# Designing a minibinder against a dual OB-containing domain protein

Our target is a dual OB-containing domain protein, or possibly a single domain of it.

Target sequence: MFEKEIIIFANSVKNNKHCVAGKDIVTKEWIRAVSSVNGGALDDNIVIYENKGKFWKVKPLDRILIKFEKKSSLANQPENYLISNSPWETKFKIERNIVSDYLDKPDNLWLYDYNYIDRVNYNNIINNQYKINQSLYLIHVDFIKLYRKGRMNQSPQRRGRFIYNKIEYDLALTDPNFTNLIEENLKDKYLCISLGEEFQGYCYKIIACVI

The site lies mostly on strands, where hydrophobic F143, F162 and I163 sit among charged K145, R161 and E168. Loops add Y114, I117 and K166.

We start from a helical binder of 64 residues: SLLEAFLERFADASDDDARDEAIDEAFDLLFRLRRNGASPEALEEARELIEYLLRHGLFPDEDV

Computed backbone of the complex, before any changes:
Amino acid sequence: MFEKEIIIFANSVKNNKHCVAGKDIVTKEWIRAVSSVNGGALDDNIVIYENKGKFWKVKPLDRILIKFEKKSSLANQPENYLISNSPWETKFKIERNIVSDYLDKPDNLWLYDYNYIDRVNYNNIINNQYKINQSLYLIHVDFIKLYRKGRMNQSPQRRGRFIYNKIEYDLALTDPNFTNLIEENLKDKYLCISLGEEFQGYCYKIIACVI
Amino acid sequence: SLLEAFLERFADASDDDARDEAIDEAFDLLFRLRRNGASPEALEEARELIEYLLRHGLFPDEDV
């Protein structure tokens, strides 16, 4: 058992489960907090801290102390750390002007095939044709446009369009603040981009947080 | 220029819906150009269009 102090850059929600990730304040390396060695998402009662007798959900830019059992890497998510049963502890919240110190500068977002800009073939990851060294990026974009894409018999999919390093992306979005963000003119933003778990043969690229 | 063509095409529609439609069409154009193997010049022109529309809208100073 060991502990890490991290800046949270994503607490995204899908199917009432949380994907929480951040960067170690010492090493600035990514840490993805998981509930099982197979990369399980987190329940609502895990992603909280107590302050002044109340429980609060962790938010982007929170500095949180988390105790982990072990590193539990997957081929598609090498930054996975298995959480302990210990409560999470808040330290303080960082200011937005610090975020630039934590930026990644990838040439592209896992772009192995221009025909599939929003996803990576899972079999190519596990057979080592695609080496995933990071499953999370914190990037800067000059602009991002959020929108809803209609789906048959389901609520609209939440999406974002942006250009990063001369490549156009159109990705699903899981930032819980979407309903407020879509009303804004989003300039000069930091994005947490995540390579998700396998779904129907692919790991999808997801906008987990807009800062 | 591609920008001039877009501005002329949307000249009669200057509201937020027209701006959003123009941005969406510019992204769709860039996706199609890349998919069809367009020249680097064509791709750059489409990117510049998107960045212009996101920064300024359909008219100069619309963000002001």

Its second and third helices face the site. Every residue I number above 100 belongs to the target, and the rest to the binder. All the structures, and every gain, loss or tie, are computed estimates rather than measurements. Each step makes replacements in the current lead, our best design so far, and is compared with it.

Step 1. Predicted affinity for the L54Y+D63A variant goes up. On helix 3, L54 rests against the target's F143, and tyrosine keeps that contact while reaching K187. In the tail, alanine gives up a faint touch on N185. Meanwhile, F27 shifts from I163 toward F143 and K145. The larger ring at 54 plausibly covers more surface, but we cannot separate the two replacements. Both pass into the current lead.

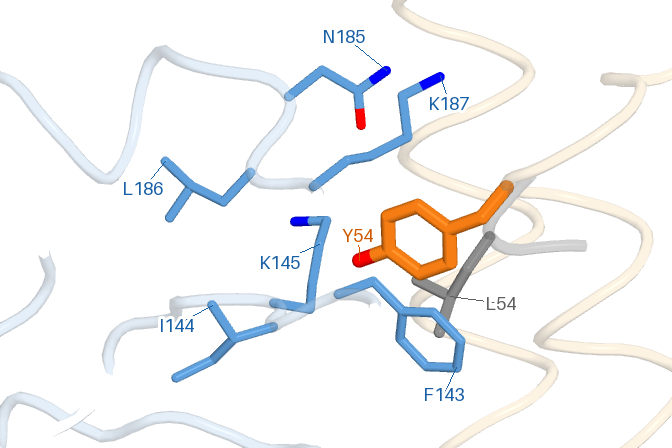
L54Y near the target's F143, N185 and K187, with the old side chain gray, the new one orange and target residues blue. The close-ups each come from a single predicted structure, whose polar contacts are dashed; the text goes by what most predictions agree on, which may be fewer bonds.

Step 2. D24E+F31L greatly weakens predicted binding, leaving no reliable docking arrangement. Both positions are on helix 2. In the current lead, D24 forms salt bridges with K145 and R161, while F31 lies against R161, E168, Y169 and D170. Glutamate keeps the charge but extends it, and leucine lacks the flat ring. Either could spoil the fit, and we keep neither.

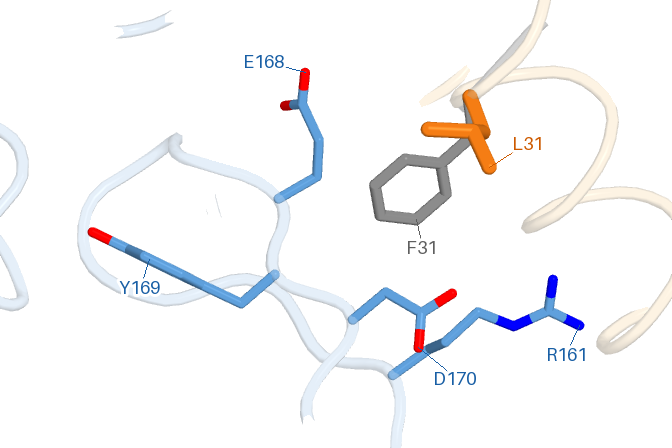
F31L, overlaid on the earlier pose, beside R161, E168, Y169 and D170.

Step 3. Note that L58F is expected to weaken the complex. Neither side chain at this helix 3 position touches the target consistently, so the contacts don't explain the loss. Leucine stays.

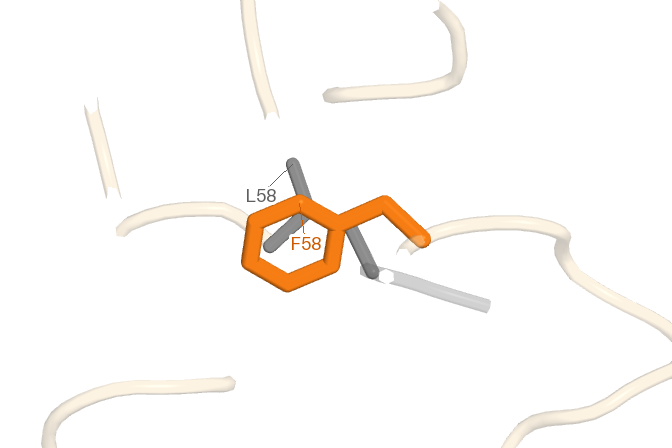
L58F, with no target residue near enough to draw.

Step 4. We modify the binder through F27V+D28N, and its computed affinity falls sharply, with no convincing placement on the target. F27 sits mid-helix 2 against F143, K145, R161 and F162, a span that valine is probably too small to cover. Asparagine also removes the charge that pairs D28 with R161. We discard both without knowing which costs more.

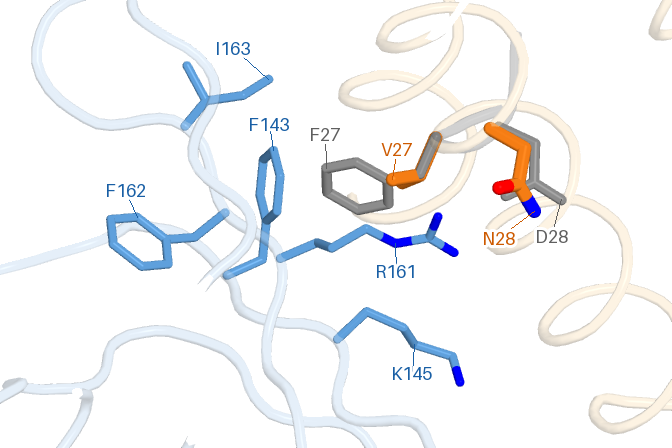
F27V+D28N on the earlier pose, facing F143, K145, R161, F162 and I163.

Step 5. Applied to this binder, R19E+F31V is predicted to be highly detrimental, and the docking becomes uncertain. R19, on helix 2, is close to the target's K187, so reversing its charge could relieve repulsion. But valine strips away the ring lying across R161 and E168 through D170, which may outweigh any relief. The current lead stands.

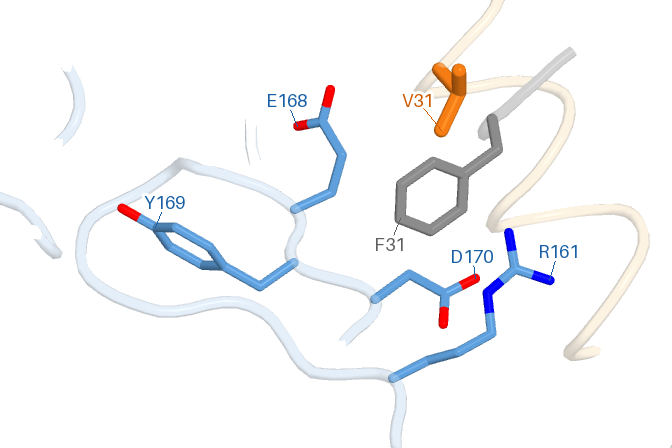
F31V beside the target's R161, E168, Y169 and D170.

Step 6. F27W+L30A is worth a look, because it severely impairs predicted binding. No dependable complex emerges. Tryptophan enlarges the ring facing R161 and F162, while alanine shortens the helix 2 leucine that leans on E168. Crowding or lost packing could be responsible, and this step alone cannot tell us which. We set the pair aside.

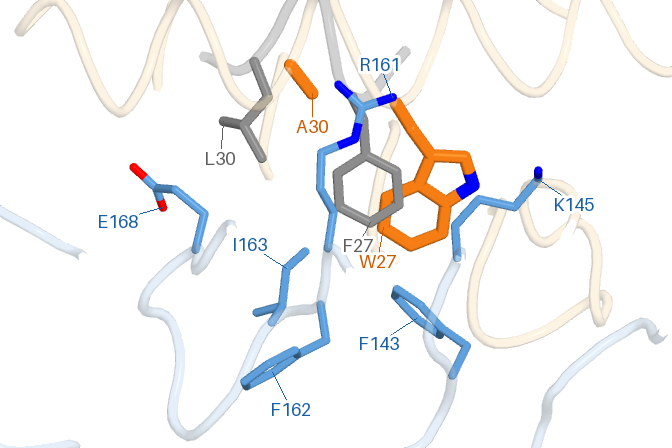
F27W+L30A on the earlier pose, with F143, K145, R161, F162, I163 and E168.

Step 7. Predicted affinity for the L30A+E51L variant goes down steeply, again without a trustworthy pose. E51, on helix 3, touches F143, a reasonable neighbor for leucine. Suspicion therefore falls on L30A, shared with the previous step, which probably leaves a gap against E168. Neither replacement is retained.

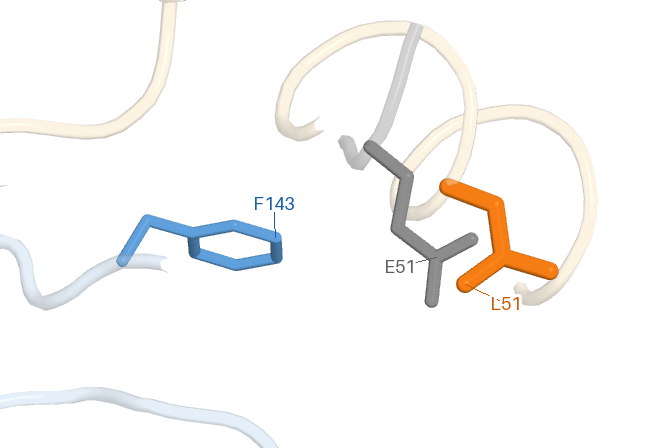
E51L, overlaid on the earlier pose, next to F143.

Step 8. F31Y+R34K weakens modelled binding drastically and leaves the binder's position unresolved. These look like mild changes, but R34, on helix 2, both pairs with E168 and hydrogen-bonds to the backbone of Y114. Lysine may be unable to do both, and tyrosine's hydroxyl may fit poorly near D170. The original residues stay.

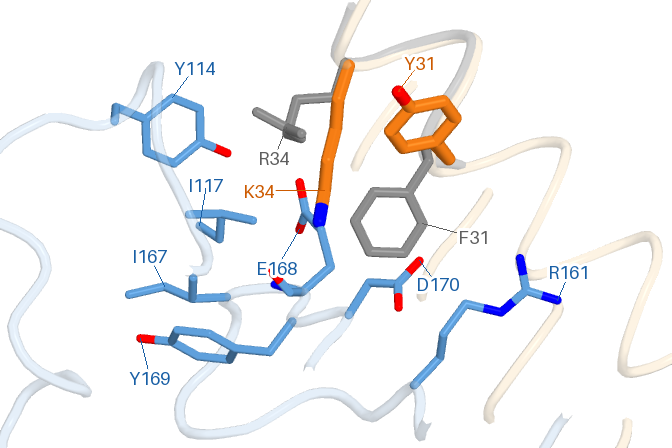
F31Y+R34K on the earlier pose, among Y114, I117, R161, E168, Y169 and D170.

Step 9. I23Q+F31L is expected to weaken the complex greatly, and no credible pose remains. On helix 2, I23 lies against K145, and glutamine makes that spot polar. Leucine again removes the ring at 31. Every variant lacking F31 has fared badly, which suggests it matters, although each carries another replacement too. We drop this pair.

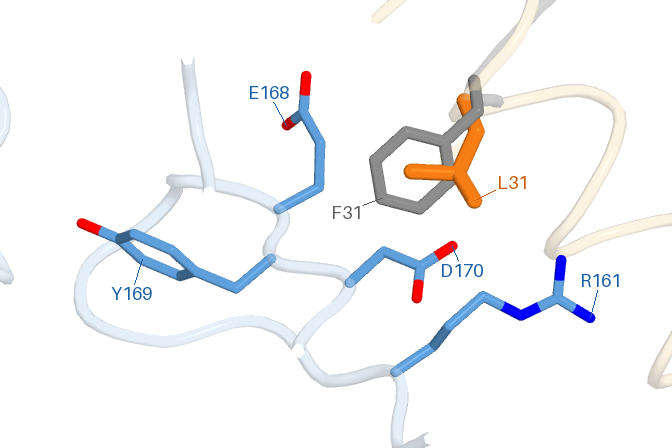
F31L on the earlier pose, facing R161, E168, Y169 and D170.

Step 10. With R34V, the binder's predicted affinity falls a long way, and it no longer docks convincingly. Here we can blame a single replacement. Valine can supply neither the salt bridge to E168 nor the hydrogen bond to Y114's backbone. Together with the lysine variant, this suggests a need for arginine's reach and branched, charged tip. R34 stays.

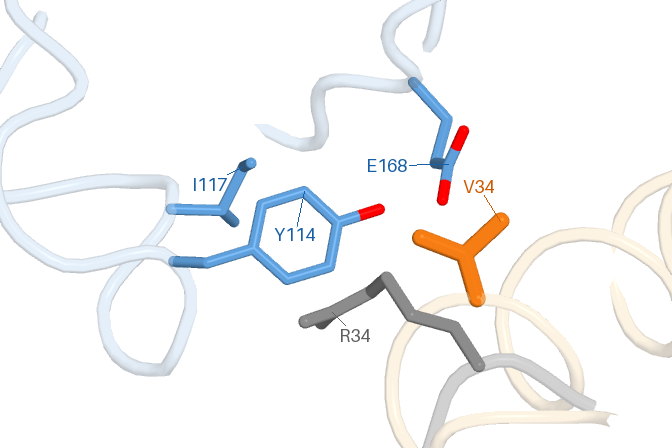
R34V on the earlier pose, near Y114, I117 and E168.

Step 11. Applied to the current lead, D24T+F27W is predicted to be beneficial. Tryptophan keeps phenylalanine's contacts with F143, K145, R161 and F162, and adds I163. Threonine gives up both salt bridges and only grazes K145, from which D20 and I23 also withdraw. Y54 gains a backbone hydrogen bond with K187.

The wider ring may compensate for the lost charge pairing, or threonine may make room for it. Either way, W27 can fit, which further implicates L30A in step 6. We carry both replacements forward.

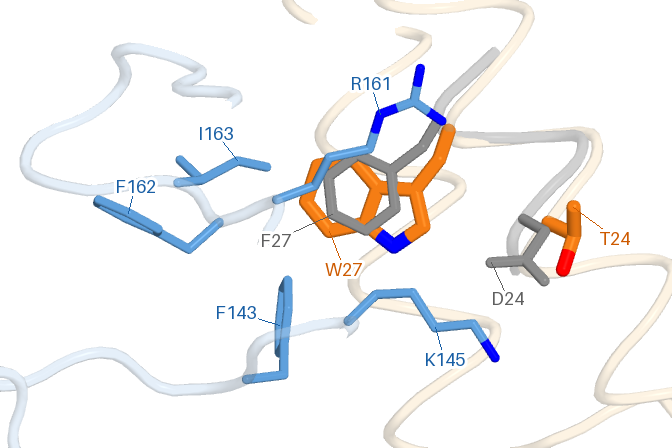
D24T+F27W against the target's F143, K145, R161, F162 and I163.

Step 12. L58F is worth a look in this new setting, because it impairs predicted binding. Position 58 still makes no lasting target contact. Elsewhere, L30 picks up I163 and R55 picks up F143, while I50 loses F143. These shifts offer no clear explanation, and we keep leucine.

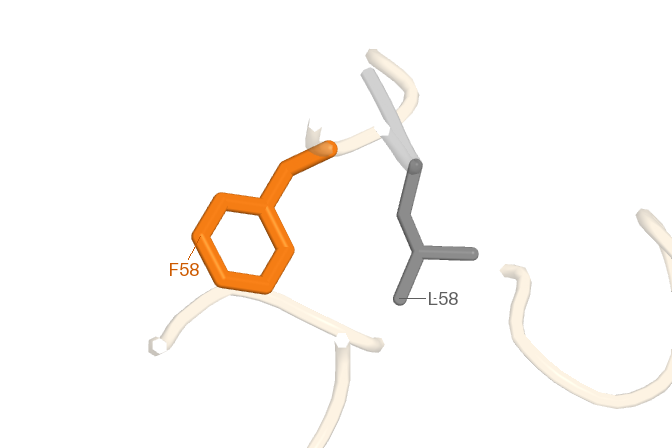
L58F, with the old binder laid onto the new pose and no target residue in range.

Step 13. Predicted affinity for the L3V+L53S variant goes far down, with no well-defined complex. Neither L3 on helix 1 nor L53 on helix 3 steadily touches the target. Shrinking one and making the other polar may loosen the core that holds the helices together. Both leucines remain.

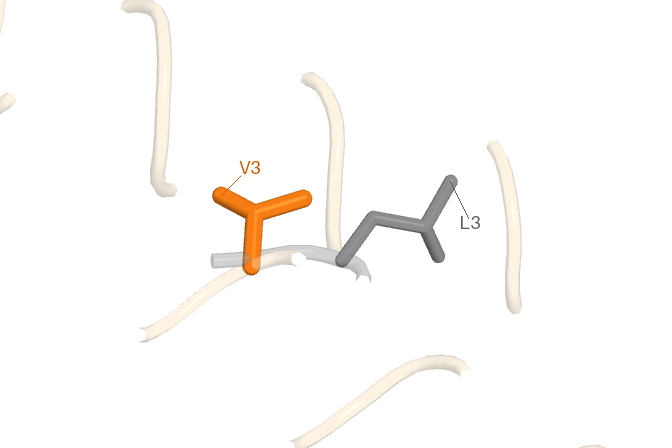
L3V on the earlier pose, with no target residue close enough to show.

Step 14. R47P badly weakens computed binding, and the pose becomes unreliable. From helix 3, R47 lies along I163 and K166 and forms a salt bridge with E168. Proline cannot replace that side chain and also tends to break helices, so the damage may be twofold. We leave it behind.

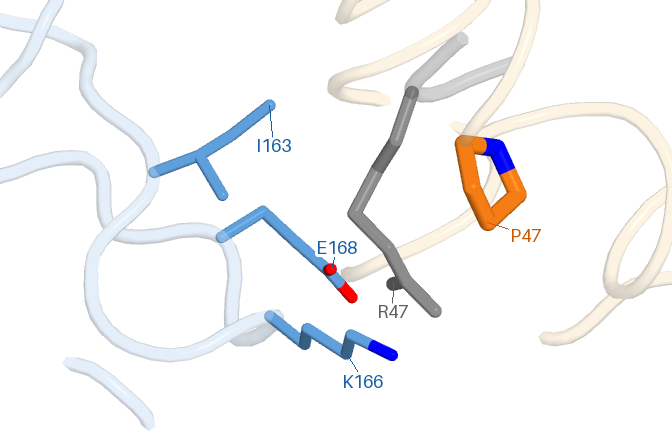
R47P on the earlier pose, beside I163, K166 and E168.

Step 15. Note that L43H is expected to weaken the complex severely, leaving no secure placement. L43, on helix 3, only brushes Y114 and E168, so lost contact hardly explains this. A polar ring may disturb the binder's own packing. The current lead is unchanged.

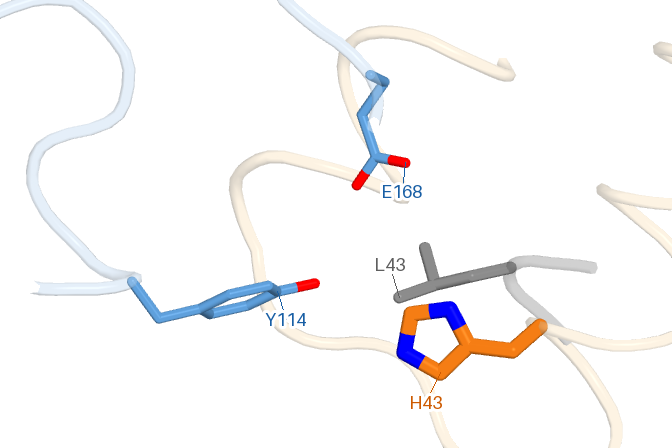
L43H on the earlier pose, near Y114 and E168.

Step 16. Through G57Y we modify helix 3, and predicted affinity rises. Neither glycine nor tyrosine holds any contact with the target. Yet T24 now hydrogen-bonds to K145 and E183, and Y54 to N185, while W27, I50 and E51 ease off F143. The effect seems indirect: replacing flexible glycine may steady the helix or adjust how the binder sits. Y57 joins the current lead.

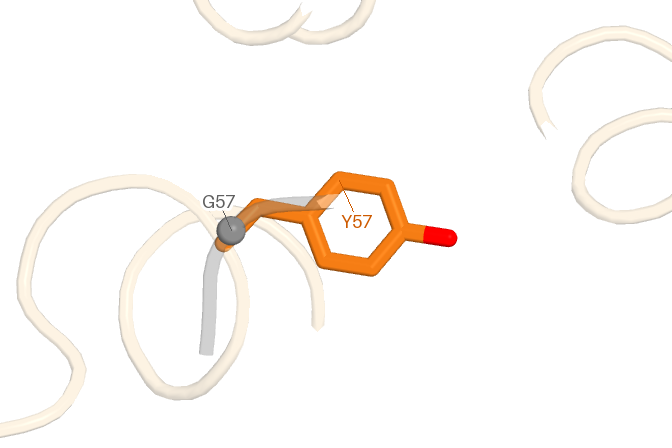
G57Y, with no target residue within drawing range.

Step 17. Applied to this design, L58F is predicted to be strongly detrimental. L58 now rests on N185, which phenylalanine scarcely reaches, and the newly gained hydrogen bonds from T24 and Y54 disappear. Since this replacement also hurts when position 58 is out of contact, the ring may disturb the binder's own shape. We retain L58.

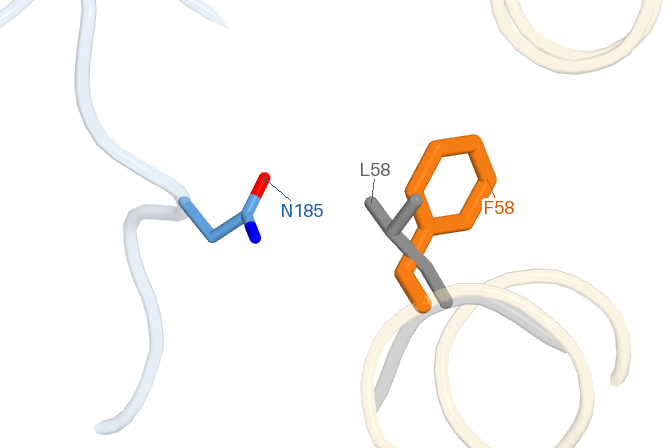
L58F next to the target's N185.

Step 18. E51L is worth a look, because it hardly moves predicted binding. Leucine turns glutamate's glancing touch on F143 into real packing, a sensible hydrophobic match that brings no clear gain. This tolerance again points toward L30A in step 7, though the surrounding design has changed. E51 stays.

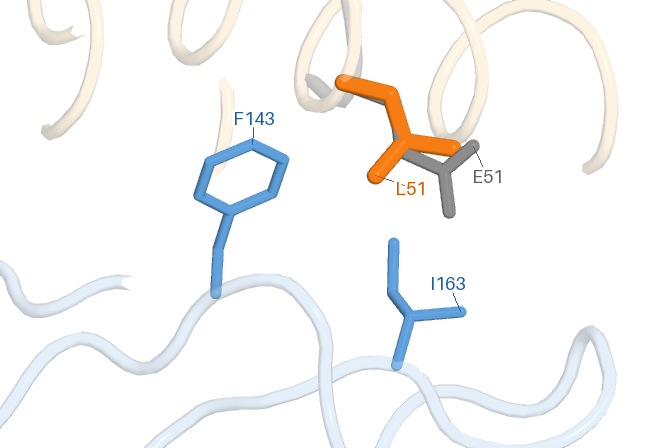
E51L beside the target's F143 and I163.

The best design overall is the one from step 16, carrying D24T+F27W+L54Y+G57Y+D63A. It is predicted to bind far better than the start, with a confidently modelled interface.

Final sequence: SLLEAFLERFADASDDDARDEAITEAWDLLFRLRRNGASPEALEEARELIEYLYRHYLFPDEAV

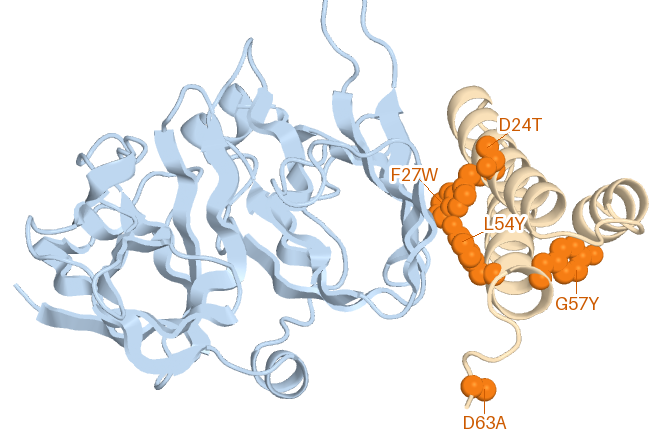
The whole final complex, with the target pale blue, the binder pale orange and side chains that differ from the start as orange spheres.

So what does this target want? The predictions favor aromatic rings on helix 2: tryptophan at 27 across K145, R161, F162 and I163, and phenylalanine at 31 against R161 and E168 through D170. They favor arginines at 34 and 47, both pairing with E168, with leucine at 30 packed alongside. The best design also keeps D28 opposite R161 and uses a small polar threonine at 24 to bond with K145 and E183. At the other end, Y54 covers F143 and N185, supported by L58, with tyrosine at 57 apparently helping indirectly.

The predictions argue against replacing R34, or introducing proline at 47, histidine at 43 or phenylalanine at 58. From paired replacements, and so less certainly, they also discourage shrinking 27, 30 or 31 and disturbing the leucines at 3 and 53.